How does a nanobody hold a surface that is part charged, part greasy and part bare backbone? This site on an archaeal CRM domain-containing protein sets an acidic helix, dotted with alanines and isoleucines, beside a strand and loops bearing basic residues. Covering the nonpolar patches means displacing water from polar neighbours, which then need new partners.

The target sequence: MYHMWKNFQDKPEGFNMKSIPSRILKLSADPSMRPTVRVGKSGSTEAIIAELKDQLENRELVKVKANRGIVGNSSERGGLFTSLAIQTGSRLVFQRGNVAVFWSGK

The starting nanobody: QVQLVESGGALVQPGGSLRLSCAASGFTFSSYLMRWYRQAPGKEREWVAGISPGGAVESYEDSVEGRFTISRDDARNTVYLQMNSLKPEDTAVYYCAAGEIVRLRYRLVYWGQGTQVTVSS

Predicted starting complex, target first:
Amino acid sequence: MYHMWKNFQDKPEGFNMKSIPSRILKLSADPSMRPTVRVGKSGSTEAIIAELKDQLENRELVKVKANRGIVGNSSERGGLFTSLAIQTGSRLVFQRGNVAVFWSGK
Amino acid sequence: QVQLVESGGALVQPGGSLRLSCAASGFTFSSYLMRWYRQAPGKEREWVAGISPGGAVESYEDSVEGRFTISRDDARNTVYLQMNSLKPEDTAVYYCAAGEIVRLRYRLVYWGQGTQVTVSS
Repeated sequence: MYHMWKNFQDKPEGFNMKSIPSRILKLSADPSMRPTVRVGKSGSTEAIIAELKDQLENRELVKVKANRGIVGNSSERGGLFTSLAIQTGSRLVFQRGNVAVFWSGK
Repeated sequence: QVQLVESGGALVQPGGSLRLSCAASGFTFSSYLMRWYRQAPGKEREWVAGISPGGAVESYEDSVEGRFTISRDDARNTVYLQMNSLKPEDTAVYYCAAGEIVRLRYRLVYWGQGTQVTVSS
């Protein structure tokens, strides 16, 4: 009953919940993974999407750190990260606070 | 005529710091994303760090995250790379590059000539 994609319960209907390997879930939750994308206050959505897509072409997992104050609450942060996953064609496989990890599905 | 001119490369000891600069002219600098690449002798050129137009999105290669900081000053048409905690494996020629986003993809358009960084133990 407990599932490895518990954080995806709020994903829109029709979002493919294809199986995420347990290896990916374990790696995505590893606190030692360094955020290779940092998003500041004035970041355009286009620039964030382009950078994340570019990194995911060469990596299984990309950790994004959003600067505090970009969005006012946890719901707005979750919405941003979910939108990034959709627009990059990737999977949001971990999220805590202002940090999210995206899986290329490869 | 477009130019990207890197400067600030030097010989430094392990653990040291350097700040690289890349001065741009001949194009609308503020509209371009900027990246640093590096190439060690006998190796392929590799991406190091990037910064979006407006500066709000920074990105880093895993081995430099936490040690290097990219920044830009659009008023001076300059991108910087602050390099701290330098290691011998950071020895390379460092290049800046300018690119644009076309249909949500990067396209690198201009390159500098490079500046040599040498970290000797």

Every structure and outcome here comes from computation rather than measurement. Numbering runs sequentially along each chain, without an antibody scheme. Each variant is compared with the current lead, initially the starting nanobody.

## Positions 57 and 104

Which way do V57->I and L104->G shift affinity? Downward, by prediction. In the lead, V57 rests against target A47, I48 and E51, and L104 against target E46 and I49. The variant cannot be placed reliably, so we can only infer that removing leucine or crowding position 57 is costly.

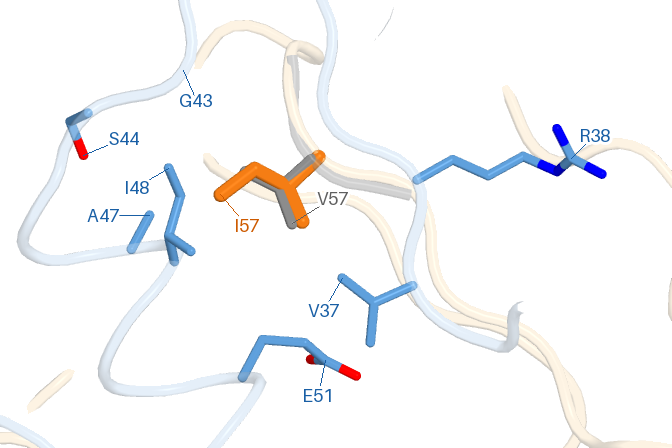
V57->I near target A47, I48 and E51, with the old side chain gray, the new one orange and target residues blue. Throughout, dashed lines are the polar contacts of just the one model drawn; only those that persist from model to model count as bonds in the text.

## Positions 35 and 58

Do R35->K and E58->D impair binding? Yes, predicted binding suffers. Binder R35 forms salt bridges with target E51 and D54, while E58 pairs its backbone with target R38. Both charges survive, yet no dependable pose emerges. Perhaps lysine cannot span the acids as arginine's broad tip does.

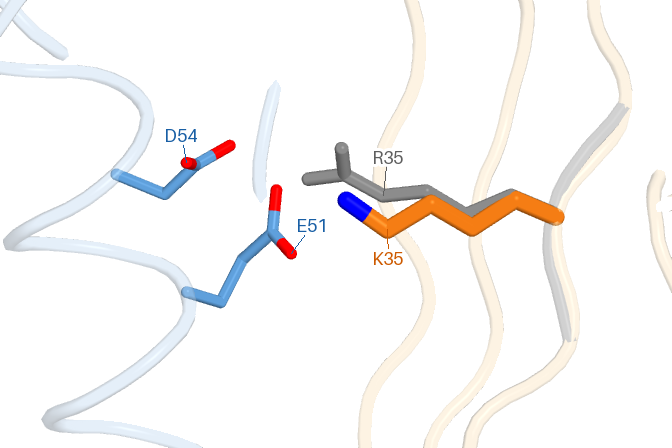
R35->K laid onto the lead's pose, beside target E51 and D54.

## Positions 55 and 106

Can you tell whether G55->A and Y106->I improve or worsen binding? They greatly improve it in the prediction, and both substitutions carry forward. Binder Y106 lies against target A50, E51 and D54, hydrogen-bonding to E51. Isoleucine gives up that bond but still meets A50 and E51, and may fit the helix more comfortably. Binder A55 grazes target G40 and K41, where glycine has no lasting contact. Either change could contribute.

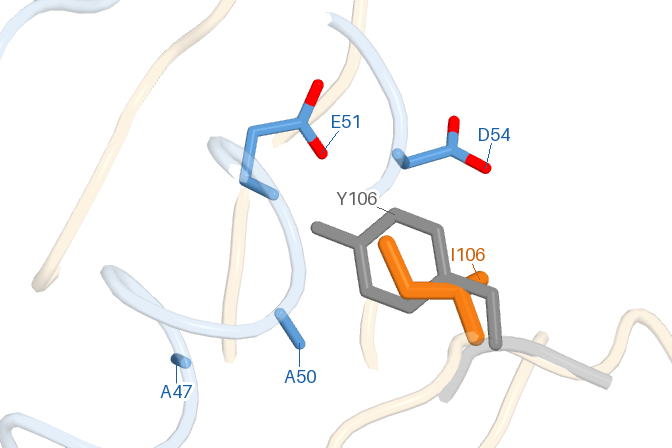
Y106->I beside target A47, A50, E51 and D54.

## Positions 56 and 99

Do A56->V and G99->A bring stronger binding than the current lead's? Yes, far stronger binding is predicted, and this variant takes the lead. V56 keeps alanine's backbone hydrogen bond to target G40, adds one to K41, and nestles against G43 and I48. Branched valine plausibly fills space while favoring an extended backbone. Binder L33 now meets target E51, and binder A55 settles against K41. Position 99 has no steady contact before or after, so any effect there is probably indirect.

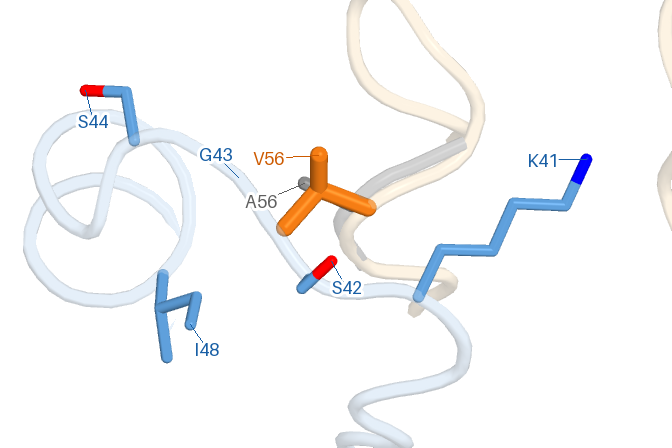
A56->V among target K41, G43 and I48.

## Positions 52 and 57

What's the verdict on S52->D and V57->E? Strongly unfavorable, with much weaker binding expected. Binder S52 brushes target A47, and V57 covers A47 and I48. The variant's placement is uncertain, but carboxylates probably suit neither this nonpolar patch nor the acidic helix around it.

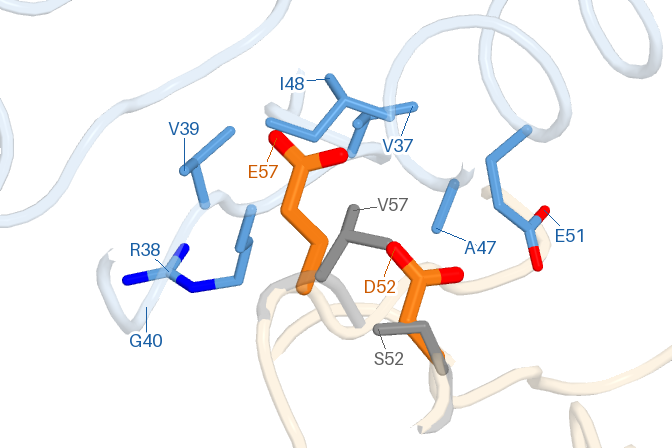
V57->E and S52->D laid onto the lead's pose, near target A47, I48 and E51.

## Positions 54 and 55

Would a variant with G54->E and A55->Y lose grip? Yes, its modelled grip loosens sharply. Binder position 54 skims target K41 before and after, so glutamate gains no salt bridge. Tyrosine only grazes G40 and K41, whereas alanine sits snugly against K41. This turn may need small residues.

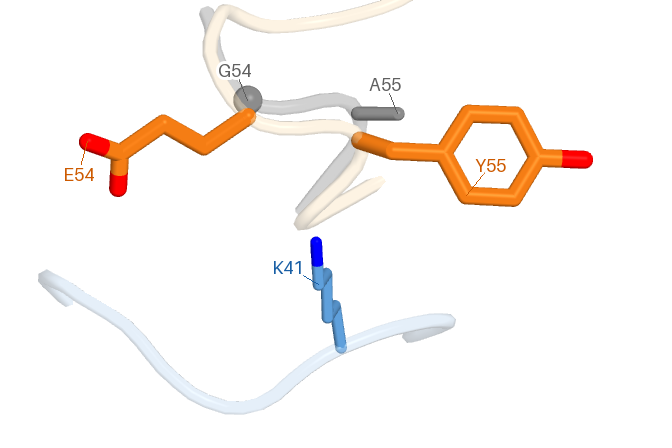
A55->Y and G54->E beside target K41.

## Positions 56 and 101

Where does affinity go with V56->Y and I101->F? Steeply down, the prediction says. Binder V56 fits against target G43 and I48, and I101 against target E46, A47 and A50. Aromatic rings may overfill these spaces, though no trustworthy pose shows it.

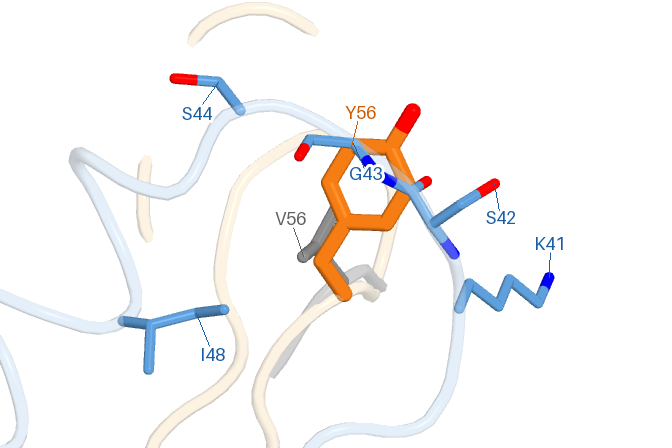
V56->Y laid onto the lead's pose, near target K41, G43 and I48.

## Positions 52 and 58

Is binding harmed by S52->D and E58->R? Yes, predicted binding is badly impaired, and the variant has no settled placement. Aspartate again brings negative charge toward the acidic helix near target A47. Binder E58 pairs backbones with target R38, so arginine there could face repulsion.

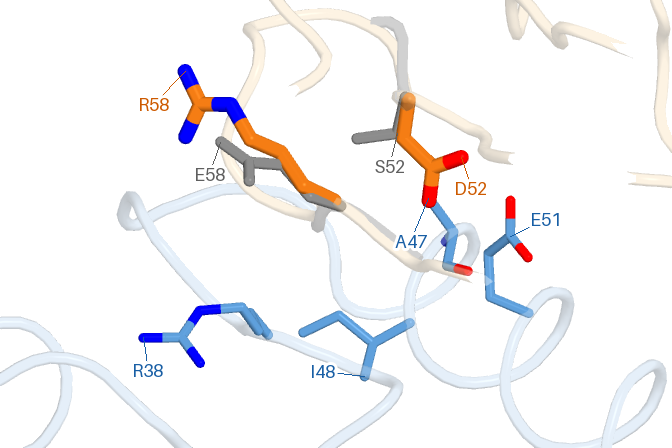
E58->R and S52->D laid onto the lead's pose, with target R38, A47 and E51.

## Positions 57 and 105

Can you say whether V57->I and R105->N help or hurt binding? They hurt it greatly, as computed. I57 keeps target I48 and trades A47 for R38, V39 and E51. N105 replaces an awkward like-charge approach to target K53 with a hydrogen bond, but forfeits the salt bridge to target E57. Binder L33 and Y60 also lose their packing against E51 and R38, respectively. The new contacts apparently fail to repay these losses.

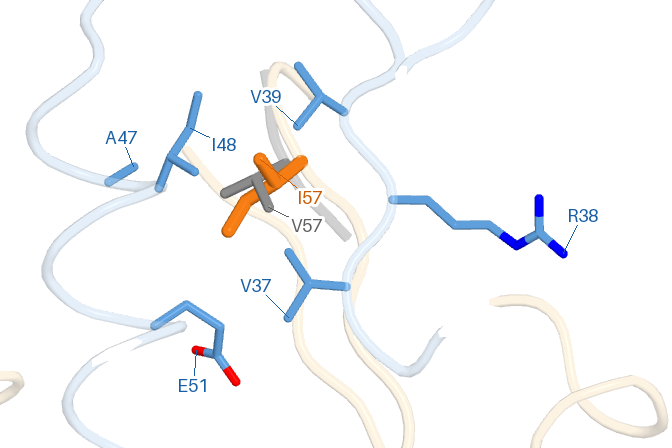
V57->I among target R38, V39, A47, I48 and E51.

## Positions 35 and 105

Can R35->Y and R105->N outdo the current lead? No, modelled binding weakens greatly. These arginines form the binder's salt bridges to target E51, D54 and E57. The new arrangement is unresolved, but neutral side chains presumably sacrifice that attraction.

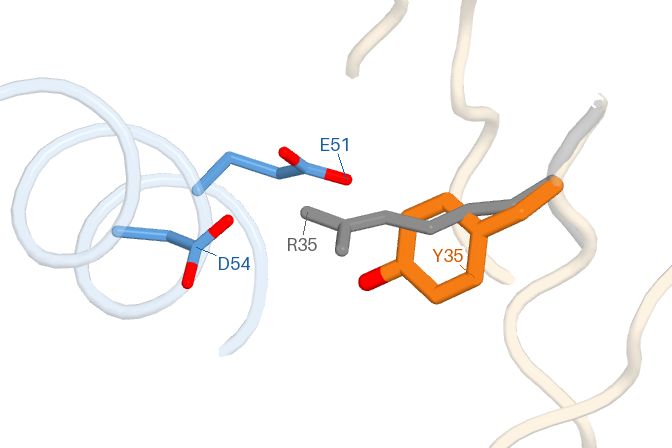
R35->Y laid onto the lead's pose, beside target E51 and D54.

## Positions 104 and 106

How should we judge L104->G and I106->F? Unfavorably: weaker binding is predicted. Glycine abandons leucine's packing against target E46 and I49, merely brushing A50 and K53. F106 meets target A50, E51 and D54, as isoleucine does in the current lead. Binder L33 loses E51, while R105 escapes the like charge of K53. The missing leucine seems the simplest explanation.

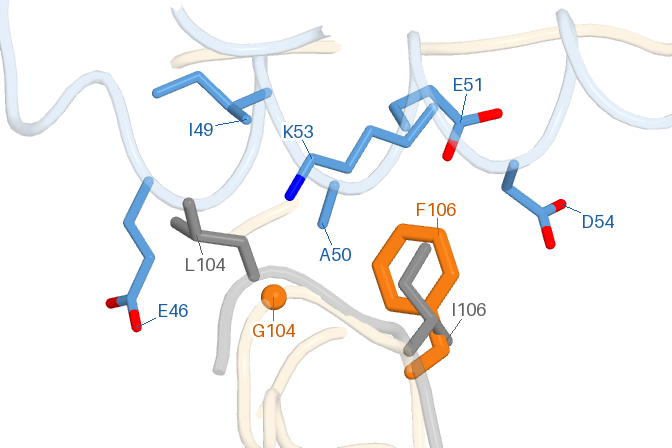
I106->F and L104->G along target E46, I49, A50, E51 and D54.

## Positions 33 and 106

Would L33->A and I106->L loosen the binder's hold? Yes, a looser hold is expected. Alanine falls short of target E51, which L33 reaches, while L106 retains isoleucine's partners. Binder V57 picks up E51, but Y60 stops packing against target R38. Lost coverage or a subtler change of shape could be responsible.

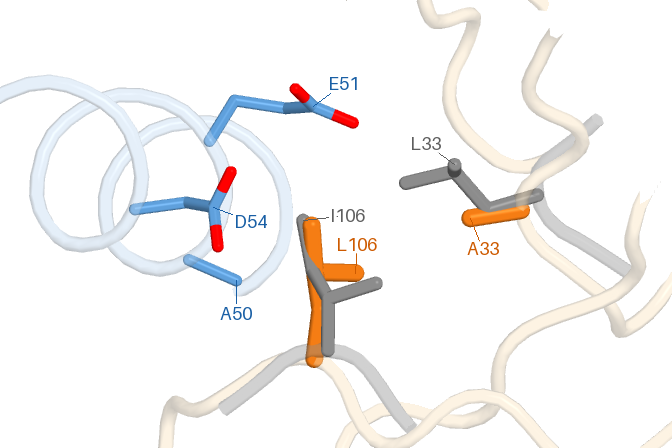
I106->L and L33->A near target A50, E51 and D54.

## Positions 55 and 56

In which direction do A55->D and V56->A move affinity? Far downward, by prediction. D55 only skims target G40, K41 and S42, forming no salt bridge. A56 keeps the backbone bond to G40 but loses the one to K41, along with packing against G43 and I48. Binder Y60 also slips off R38. This supports a role for valine without isolating it.

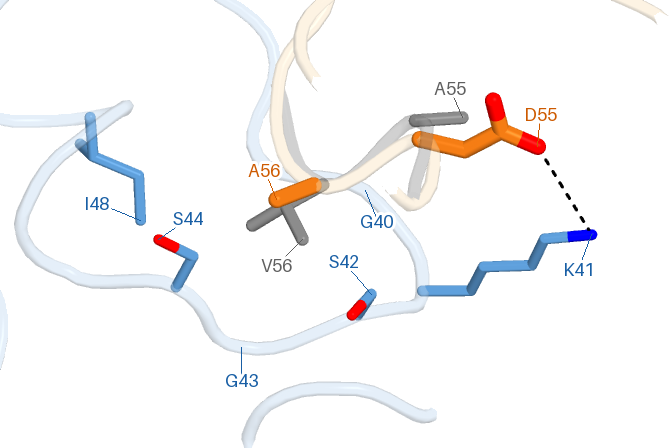
V56->A and A55->D beside target G40, K41, G43 and I48.

## Positions 52 and 54

Does stronger binding follow from S52->M and G54->Q? No, computed binding is far weaker. Binder S52 and G54 make only glancing contact with target A47 and K41, which explains little, and the variant lacks a convincing pose. Longer side chains may crowd the interface or distort CDR2.

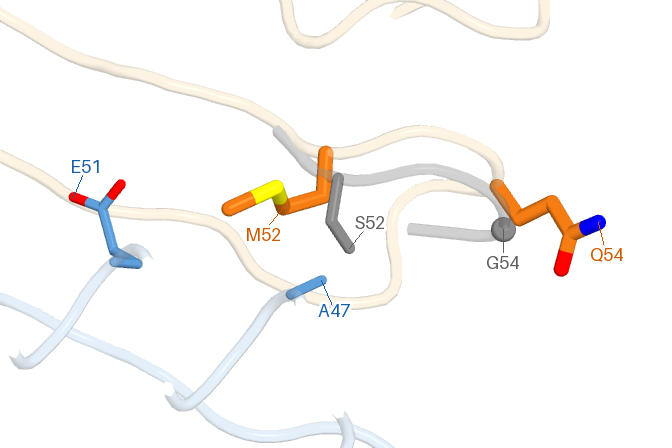
S52->M and G54->Q with target A47 and E51.

## Positions 104 and 106 again

What's the call on L104->G with I106->L? Unfavorable, with weaker binding predicted. G104 again exchanges target E46 and I49 for light touches on A50 and K53. L106 holds A50 and D54 but here loses E51, while binder V56 gains target S42. Every variant carrying G104 falls behind, though always alongside another substitution.

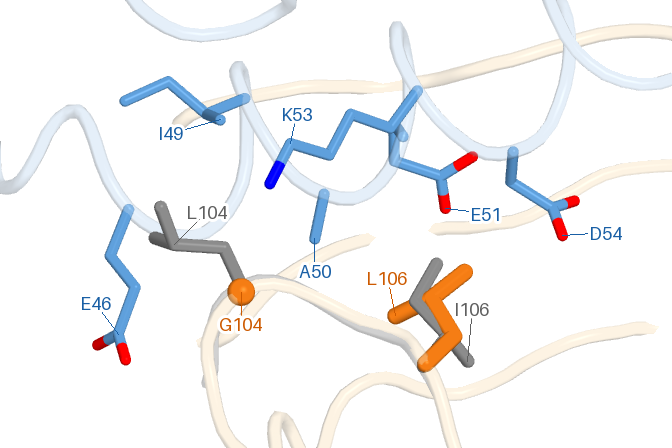
I106->L and L104->G along target E46, I49, A50 and D54.

## Positions 56 and 58

Would V56->L and E58->Q cost the binder its grip? Its predicted grip does loosen greatly. In the lead, these positions make backbone hydrogen bonds to target G40, K41 and R38. With no reliable pose, we can only suggest that leucine fits poorly, or that glutamine gives up attraction to a basic neighbourhood.

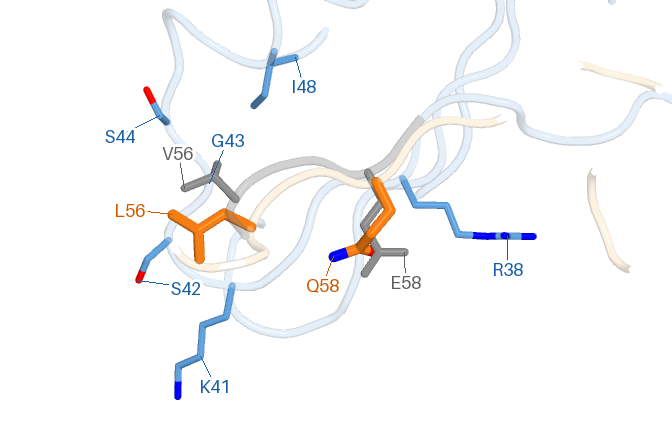
V56->L and E58->Q near target R38, K41, G43 and I48.

## What this target wants

The best design carries G55->A, A56->V, G99->A and Y106->I. It ranks far above the start, with a confidently predicted interface.

Its sequence: QVQLVESGGALVQPGGSLRLSCAASGFTFSSYLMRWYRQAPGKEREWVAGISPGAVVESYEDSVEGRFTISRDDARNTVYLQMNSLKPEDTAVYYCAAAEIVRLRIRLVYWGQGTQVTVSS

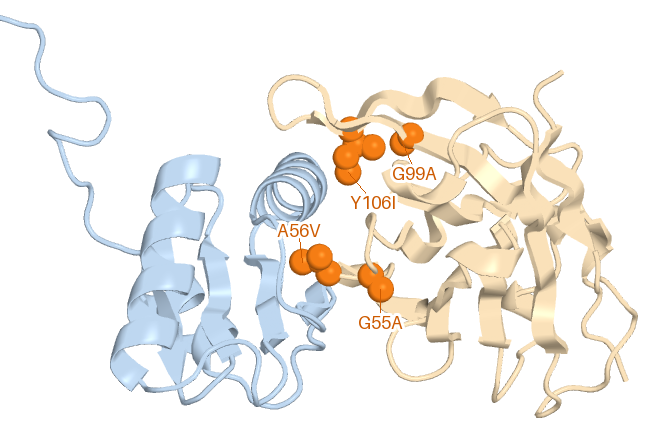
The whole complex, with the target pale blue, the binder pale orange and side chains that differ from the start as orange spheres.

The predictions favor backbone pairing along the target's strand and adjoining loops: binder V56 with G40 and K41, E58 with R38, and Y60 with T36. Around that pairing they favor compact side chains, with valines at binder positions 56 and 57 and small residues at 52, 54 and 55.

Against the helix, they favor aliphatic packing from binder L33, I101, L104 and I106, with S59 hydrogen-bonding to target E51 and W47 resting on target Q55. Charges are matched locally. Binder R35 meets target E51 and D54, and R105 meets target E57, while binder E65 pairs with target R34 and R38, and D62 with target R59.

They disfavor added acids or bulk in CDR2, replacing R35, E58 or R105, and stripping the leucines at 33 and 104. Because substitutions come in pairs, each single-position preference remains an inference.